Fitting an antibody Fv to a thioredoxin domain-containing protein

A surface that combines an exposed tryptophan, small polar side chains and several arginines makes competing demands on a binder. Covering the ring is favorable, but any polar or charged group that loses its water needs a new partner. A thioredoxin domain-containing protein from Pseudomonadota poses this problem, and the binder here is an antibody Fv.

Target sequence: MNRRTFLITSTAAAVALPAFAGSIDYTPGLVDRHLAAGDTVFLDFTTQWCTTCNAQKRVLGKLKGQNPAYEQNIVFITVDYDDYRRDPLTVGLNIPRRSTLVALKGDKELGRIVAGTSTAQIQGLMDAALSASVA

Starting design: VH: EVQLVQSGAEVKKPGASVKVSCKASGYTFTFYLMHWVRQAPGQGLEWIGGIYPYNGDTVYRRKFQGRVTMTADTSTSTVYMELSSLRSEDTAVYYCAREGLEVGLDVWGQGTLVTVSS VL: DVQVTQSPSSLSASVGDRVTITCRSSQSIDEGDGDIELSWYLHKPGKAPQLLIYEYSKRASGVPDRFSGSGSGTDFTLTISSLQPEDFATYYCMQRYRETLTFGQGTKVEIK

Structure prediction before any mutation:
């Protein structure tokens, strides 16, 4: 990874916005509850000891810092893949590996990224979720 | 060019400690996990542990727990591994290795020979 | 702890031969989800190890296409389709399970 984006986003954003749509840790039933409430949900299937996962988190953090509408309108949920790889959520979505990002609303999947780390790719998925959240 | 350059060979007595350095260049140091792997004479490769330089978090193989400490200095892009209470069976070539984005040890240091002899 | 066993421990082969090396884990790392963190390395005396294959089947950048990986469940295979003079080395598989990395014992490929 040859980019310096990590240093910019990590210092500013962490303190300012507890929130409507802050990233929350998955527990069984959480995703179903938010979808039933009409929320748009963005899932990060991830682990701590994963370079690709960490690269995705840096891009997500940068994009959230650049556009507060993401966190204001989307429920971001972190799913620990090591703990939940056999969980009904993970199996039901056919998650193929850690470093998978998925956006959901209602009973529909809005899109997913498997192992992709590019800003353009991740922004595209976040924008799809944002558009659905305000429709 | 991505490189990992390690410190030079060391000769130690049993009971001493050794600290091996691994200087990274050519990439953003804090973005990649770093691992240490050794090979004793006539033996295979053995993982010792790893560090995430961004926050300093470490994981050690159980057999080294209590004898190994890994640290990272982000100002010099350098990872250190210190092994204490050395024994003759700790004689080995020690490698640092970067974990790539696709989950493999894609870049390795040149190795550091540590010899423990009485 | 997961144990990773390679076979054979050594083999003799000629340039041009097809070589197959297997790696077996004591526990399945293929949980049916396709997230299989197994990699293969080439190691020559006096040199650093070199990544050949990651995610059990994907070639690392710059690795010739004569190297391929396959497998599922507990059993994984590195194949060298036509052995070249520079391929005489010791080969290791490595598996990650959670935060832990485990290497196989190695397979030495020697010139016949």
């Amino acid at each position: 990874m040859n980019r310096r984006t990590f240093l910019i986003t990590s210092t500013a954003a962490a303190v300012a916005l507890p929130a409507f749509a802050g990233s929350i840790d998955y527990t069984p039933g959480l995703v179903d509850r938010h979808l039933a409430a009409g929320d748009t949900v963005f899932l990060d299937f991830t682990t701590q000891w994963c370079t690709t996962c960490n690269a995705q988190k840096r891009v997500l953090g940068k994009l959230k810092g650049q556009n507060p509408a993401y966190e204001q309108n989307i429920v971001f949920i972190t799913v620990d893949y090591d703990d939940y790889r056999r969980d009904p959520l993970t199996v039901g979505l056919n998650i193929p590996r850690r470093s998978t990002l998925v956006a959901l609303k209602g009973d529909k999947e809005l899109g997913r990224i498997v192992a992709g780390t590019s800003t353009a790719q991740i922004q595209g998925l976040m924008d799809a979720a944002l558009s659905a959240s305000v429709a | 060019e991505v490189q990992l350059v390690q410190s030079g060979a060391e000769v130690k007595k049993p009971g001493a400690s050794v600290k091996v350095s691994c200087k990274a260049s050519g990439y953003t140091f804090t973005f990649y996990l770093m691992h240490w792997v050794r090979q004793a004479p006539g033996q295979g490769l053995e993982w010792i542990g790893g560090i995430y330089p961004y926050n300093g978090d470490t994981v050690y193989r159980r057999k080294f727990q209590g004898r190994v400490t890994m640290t990272a200095d982000t100002s010099t892009s350098t990872v250190y591994m210190e092994l204490s209470s050395l024994r003759s069976e700790d004689t080995a070539v020690y490698y640092c290795a970067r974990e790539g984005l696709e989950v493999g040890l894609d870049v390795w240091g040149q190795g550091t020979l540590v010899t423990v002899s009485s | 702890d997961v144990q990773v066993t390679q076979s054979p421990s050594s083999l003799s082969a000629s340039v041009g031969d097809r070589v197959t090396i297997t790696c077996r884990s004591s526990q399945s790392i293929d949980e049916g989800d396709g997230d299989i963190e197994l990699s293969w390395y080439l190691h020559k005396p006096g040199k650093a190890p070199q990544l050949l294959i990651y995610e059990y089947s994907k070639r690392a950048s710059g690795v010739p296409d004569r190297f391929s990986g396959s497998g599922s469940g507990t059993d994984f295979t590195l194949t060298i389709s036509s052995l070249q003079p520079e391929d005489f080395a010791t080969y290791y598989c490595m598996q990650r399970y959670r935060e832990t990395l485990t290497f196989g014992q190695g397979t030495k490929v020697e010139i016949k």

Heavy- and light-chain residues carry the prefixes H: and L:, and residues without a prefix belong to the target. Numbering runs sequentially along each chain and follows no antibody scheme. All structures and binding effects come from computation rather than experiment, so they may be mistaken. Each step alters the current lead, the best design so far, and is compared with it.

Step 1 applies H:p.Tyr32Phe/H:p.Asp57Glu/L:p.Glu37Trp to the starting design, whose position on the target is too uncertain for any contacts to be assigned. The variant ranks lower and is set aside. Its placement is also uncertain, so the structure offers no explanation.

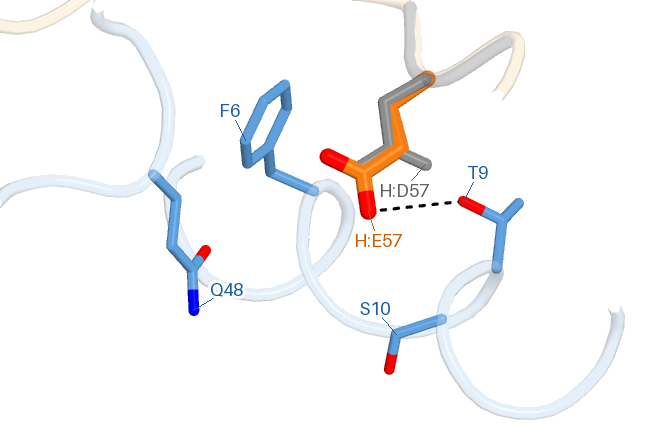
The H:p.Asp57Glu site in overlay, with the old side chain gray, the new one orange, and target Phe6, Thr9, Ser10 and Gln48 blue. These views use one predicted model apiece and draw its polar contacts as dashes; the text counts only contacts that most of the models share.

Step 2, L:p.Asp35Tyr/L:p.Glu37Tyr, exchanges two CDR-L1 acids, neither with a known partner, for aromatic rings. Predicted binding is weaker, and the starting design remains the current lead. Again, no dependable binding geometry emerges to show why.

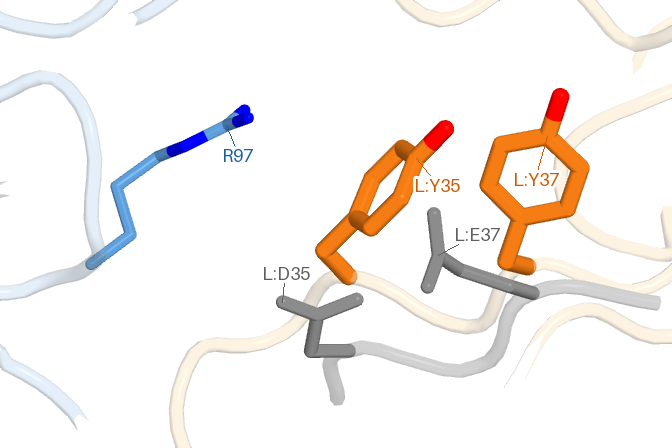
An overlay of L:p.Asp35Tyr/L:p.Glu37Tyr beside target Arg97.

Step 3 combines two CDR-H2 substitutions with one in CDR-L1, H:p.Gly50Asp/H:p.Ile51Leu/L:p.Asp33Asn, at positions whose contacts are likewise undefined. The combination is predicted to be deleterious and is dropped. With neither design reliably placed, the cause stays open.

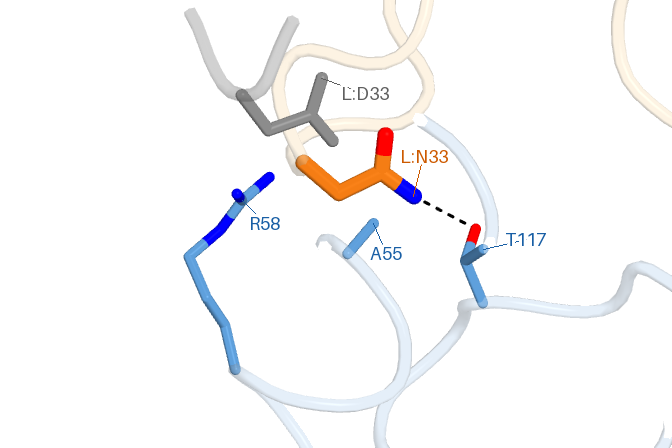
An overlay of L:p.Asp33Asn with target Ala55, Arg58 and Thr117.

Step 4, H:p.Glu102Asn/L:p.Glu31Asp/L:p.Glu99Lys, replaces glutamates in CDR-H3, CDR-L1 and CDR-L3, none with assignable contacts. This variant ranks far higher and becomes the current lead. An interface is now defined. H:Asn102 hydrogen bonds to Thr52, Arg97 and the backbone of Ala115, while resting against Thr52 and Ala115. The backbone of L:Asp31 bonds to Arg86, and L:Lys99 lies against Trp49, adding a hydrogen bond from its own backbone. An amide both donates and accepts hydrogen bonds, which may suit the mixed partners of H:Asn102 better than a carboxylate does. The gain, however, belongs to the three substitutions together.

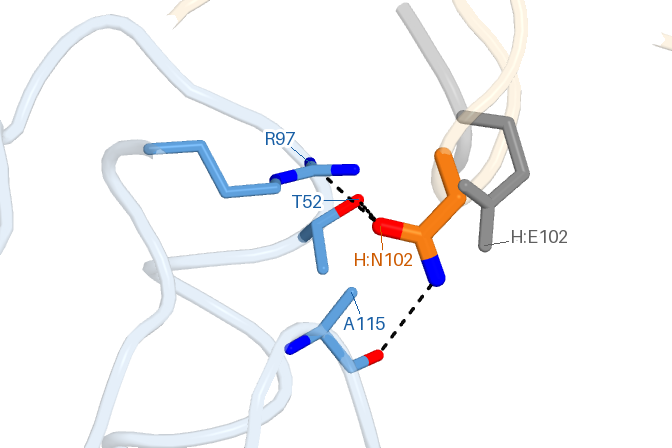
H:p.Glu102Asn among target Thr52, Arg97 and Ala115.

Step 5 is L:p.Arg98Tyr in CDR-L3. The existing arginine touches Asp82 and hydrogen bonds to its backbone, but also sits near the like charge of Arg85. Predicted binding is far weaker with tyrosine, so the arginine stays. The variant has no settled position on the target, suggesting that the Asp82 contacts are worth more than any relief from repulsion.

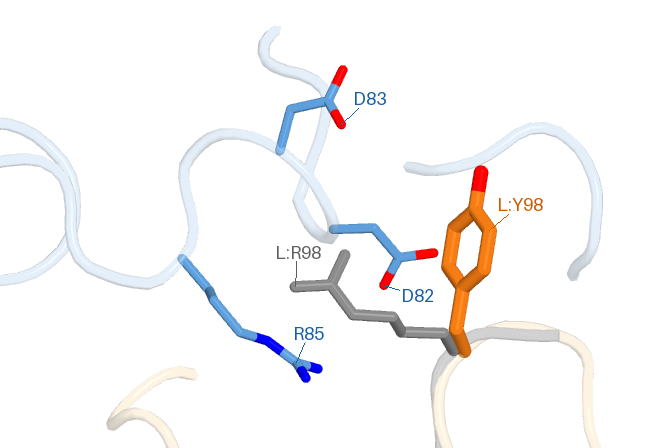
An overlay of L:p.Arg98Tyr with target Asp82, Asp83 and Arg85.

Step 6 makes L:p.Arg96Ser/L:p.Lys99Thr in the same loop. L:Arg96 bonds to the Trp49 backbone and contacts both Trp49 and the similarly charged target Arg98, while L:Lys99 also touches and bonds to Trp49. The pair ranks far lower and is discarded. Serine makes only a backbone hydrogen bond to target Arg98, and threonine still touches Trp49, but both hydrogen bonds to the tryptophan vanish, as does the bond from H:Tyr52 to Asn54. These losses probably outweigh the fresh contacts that appear elsewhere with Trp49, Arg85 and Pro96.

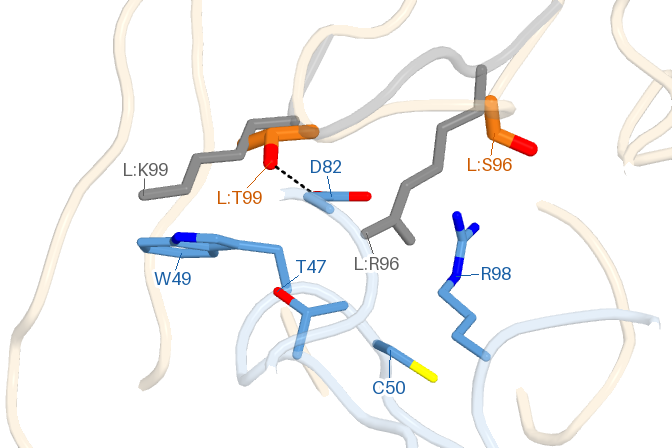
L:p.Arg96Ser/L:p.Lys99Thr with target Thr47, Trp49, Cys50, Asp82 and Arg98.

Step 7, L:p.Arg98Glu, reverses the charge of the binder arginine that bonds to the Asp82 backbone near Arg85. The substitution is predicted to be strongly deleterious and is not kept. No reliable complex is modelled. Glutamate might attract Arg85, but it cannot donate a hydrogen bond to a backbone carbonyl and may repel Asp82. Together with the tyrosine result, this points to a need for arginine's reach and donor groups.

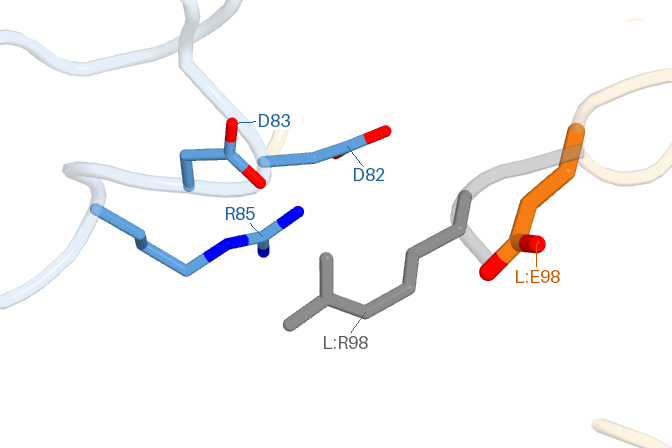
L:p.Arg98Glu near target Asp82, Asp83 and Arg85.

Step 8 introduces L:p.Asp35Tyr/L:p.Arg96Tyr. The aspartate contacts Tyr81 and forms a salt bridge with target Arg98, and the arginine supplies its bond to the Trp49 backbone. The variant ranks far below the current lead, which stands. Its binding geometry is unresolved, plausibly because two bulky rings displace specific polar interactions. Both variants lacking L:Arg96 fare badly, though neither changes it alone.

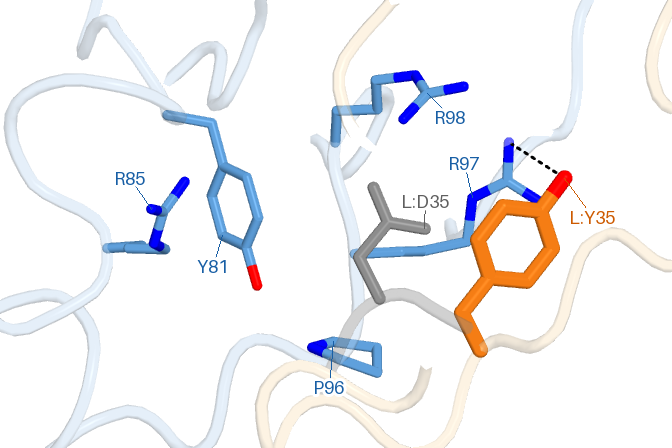
L:p.Asp35Tyr with target Tyr81, Arg85, Pro96, Arg97 and Arg98.

Step 9 is H:p.Leu33Arg/H:p.Asn55Glu/L:p.Asp33Lys. H:Leu33 nestles against Trp49, Cys50 and Thr51, with its backbone bonded to Thr51. H:Asn55 has no consistent partner, and L:Asp33 pairs with Arg86. Predicted binding becomes much weaker, and none of the three is retained. The Fv can no longer be placed with confidence. Burying a charge at the leucine site and setting a lysine opposite an arginine are both plausible causes, which this step cannot separate.

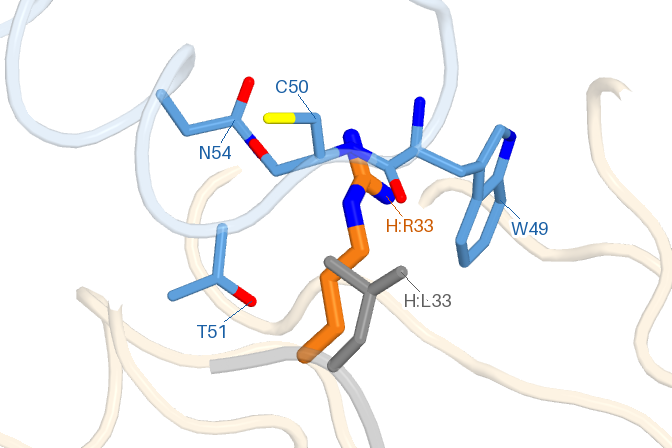
H:p.Leu33Arg beside target Trp49, Cys50, Thr51 and Asn54.

Step 10, H:p.Gly50Ile, adds a side chain where a CDR-H2 glycine only grazes Trp49. It is predicted to be beneficial and enters the current lead. Isoleucine packs against the tryptophan, probably filling space beside the ring with nonpolar surface. The surroundings adjust as well: H:Tyr52 trades contact with Trp49 for Gln48, H:Asn55 and H:Asp57 gain hydrogen bonds to Gln48, and L:Lys99 loses its backbone bond to Trp49. Even a single substitution may thus act partly through its neighbors.

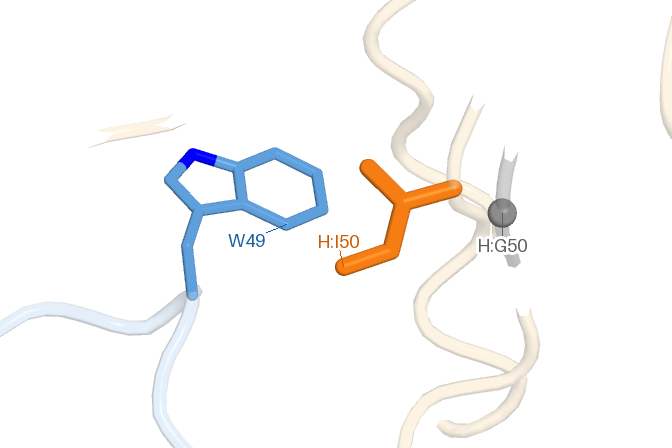
H:p.Gly50Ile next to target Trp49.

Step 11 applies H:p.Tyr52Pro/H:p.Thr58Gln/L:p.Gly32Glu. The tyrosine lies against Gln48 and Asn54 and hydrogen bonds to the latter, the threonine brushes Trp49, and the glycine has no persistent contact. The result ranks far lower and is set aside. It lacks a well-defined interface. Proline removes the ring and hydroxyl and may distort CDR-H2, making it a reasonable suspect, although the other substitutions could contribute.

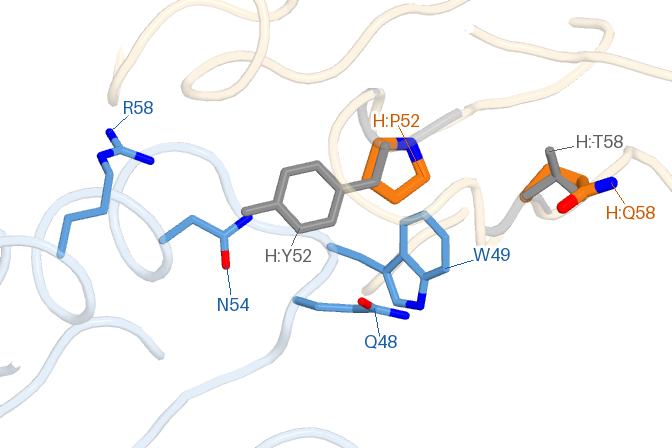
An overlay of H:p.Tyr52Pro/H:p.Thr58Gln with target Gln48, Trp49, Asn54 and Arg58.

Step 12 makes H:p.Phe31Tyr/L:p.Ile36Tyr. The CDR-H1 phenylalanine rests on Arg58, whereas the CDR-L1 isoleucine makes no lasting contact. Predicted binding is stronger, and both tyrosines are carried forward. H:Tyr31 preserves the Arg58 contact. L:Tyr36 reaches target Arg97 and Arg98 and hydrogen bonds to the latter, which loses its salt bridge with L:Asp35. Tyrosine suits arginine because it offers both a flat face and a hydroxyl. The new contacts suggest that L:Tyr36 contributes more, but it is not tested alone.

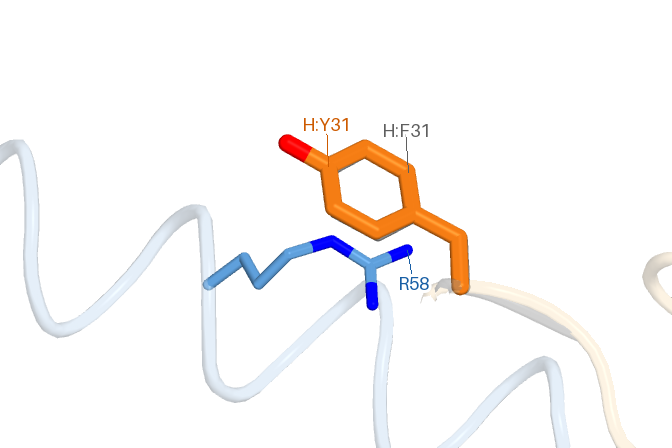
An overlay of H:p.Phe31Tyr beside target Arg58.

Step 13, H:p.Tyr31Phe/L:p.Asp31Tyr/L:p.Tyr36Ile, reverts those two arginine-facing tyrosines and replaces an aspartate that now forms a salt bridge with Arg86. The variant ranks lower, leaving the current lead in place. H:Phe31 still touches Arg58, L:Ile36 falls out of contact, and L:Tyr31 leans on Arg85 without the salt bridge. L:Asp33 and L:Asp35 gain contacts around Tyr81 and Arg85, while CDR-H2 loses some with Gln48 and Asn54. The reversions alone could explain the decline, so the effect of L:Tyr31 is uncertain.

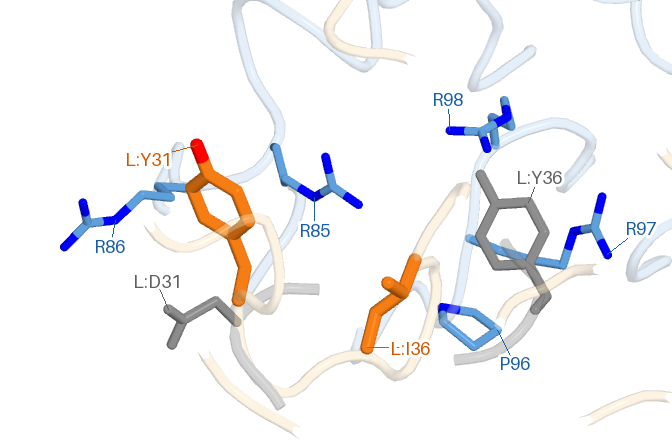
L:p.Asp31Tyr/L:p.Tyr36Ile with target Arg85, Arg86, Pro96, Arg97 and Arg98.

Step 14, H:p.Leu33Phe, enlarges the leucine that touches Trp49 and Cys50 and bonds through its backbone to Thr51. The change is predicted to be strongly deleterious, and leucine is kept. Phenylalanine contacts all three residues, but the backbone bond disappears. H:Tyr52 shifts its packing from Gln48 and Asn54 to Trp49, and H:Asn55 releases Gln48, although L:Asp35 gains a salt bridge with Arg97. The ring is probably too bulky for this spot, despite being suitably nonpolar.

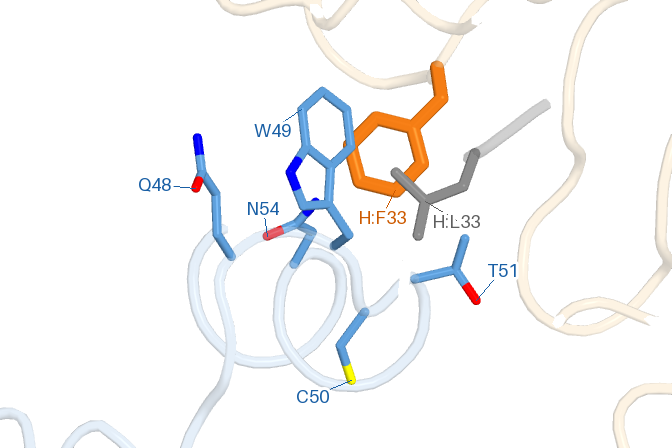
H:p.Leu33Phe among target Gln48, Trp49, Cys50, Thr51 and Asn54.

Step 15, H:p.Glu99Asp, shortens a CDR-H3 acid by one methylene. The glutamate sits against Thr51, bonding to that residue's backbone through its side chain and to Thr51 again through its own backbone. Predicted binding is far weaker, and the substitution is dropped. The variant has no dependable placement. Because the charge is unchanged, the likely difficulty is that aspartate cannot reach the same partner.

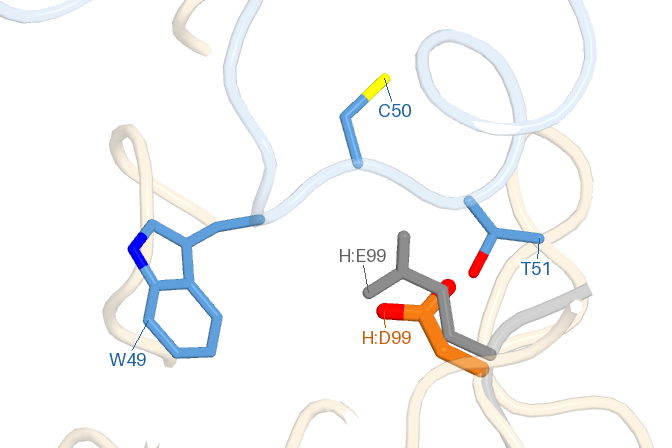
An overlay of H:p.Glu99Asp with target Trp49, Cys50 and Thr51.

The best design overall is the lead from step 12, carrying H:p.Phe31Tyr/H:p.Gly50Ile/H:p.Glu102Asn/L:p.Glu31Asp/L:p.Ile36Tyr/L:p.Glu99Lys. It ranks far higher than the start, and its interface is predicted with confidence.

Final design: VH: EVQLVQSGAEVKKPGASVKVSCKASGYTFTYYLMHWVRQAPGQGLEWIGIIYPYNGDTVYRRKFQGRVTMTADTSTSTVYMELSSLRSEDTAVYYCAREGLNVGLDVWGQGTLVTVSS VL: DVQVTQSPSSLSASVGDRVTITCRSSQSIDDGDGDYELSWYLHKPGKAPQLLIYEYSKRASGVPDRFSGSGSGTDFTLTISSLQPEDFATYYCMQRYRKTLTFGQGTKVEIK

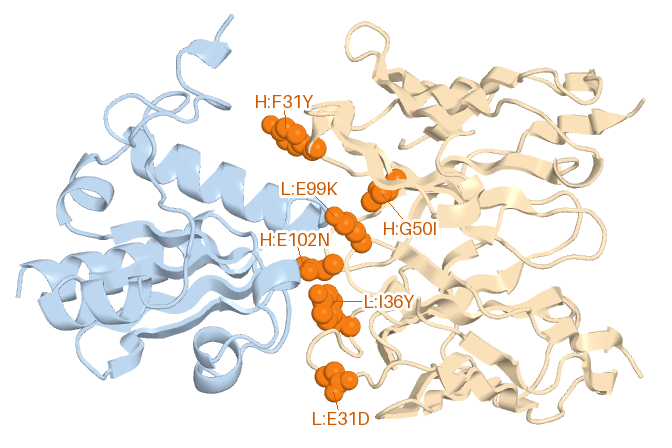
The whole final complex, with the target pale blue, the binder pale orange and the side chains that differ from the start as orange spheres.

The predictions favor a binder that surrounds Trp49 with medium-sized aliphatic side chains, here H:Leu33, H:Ile50 and H:Val59, assisted by L:Lys99. Around this center they favor polar groups of suitable length: H:Glu99 at Thr51, H:Asn102 between Thr52, Arg97 and Ala115, and H:Tyr52, H:Asn55 and H:Asp57 along Gln48 and Asn54. The target's arginines are met by tyrosines and acids. H:Tyr31 covers Arg58 and L:Tyr36 covers Arg97 and Arg98, while L:Asp31, L:Asp33, L:Glu37 and L:Glu55 pair with Arg86, Arg85, Arg98 and Arg97, respectively.

The predictions also favor keeping L:Arg98 and, less certainly, L:Arg96, even though both lie near positive charges. They argue against enlarging H:Leu33 to an aromatic ring or shortening H:Glu99. On the weaker evidence of combined substitutions, they also discourage a charge in place of H:Leu33, a proline in place of H:Tyr52, and aromatic or basic replacements for the CDR-L1 acids.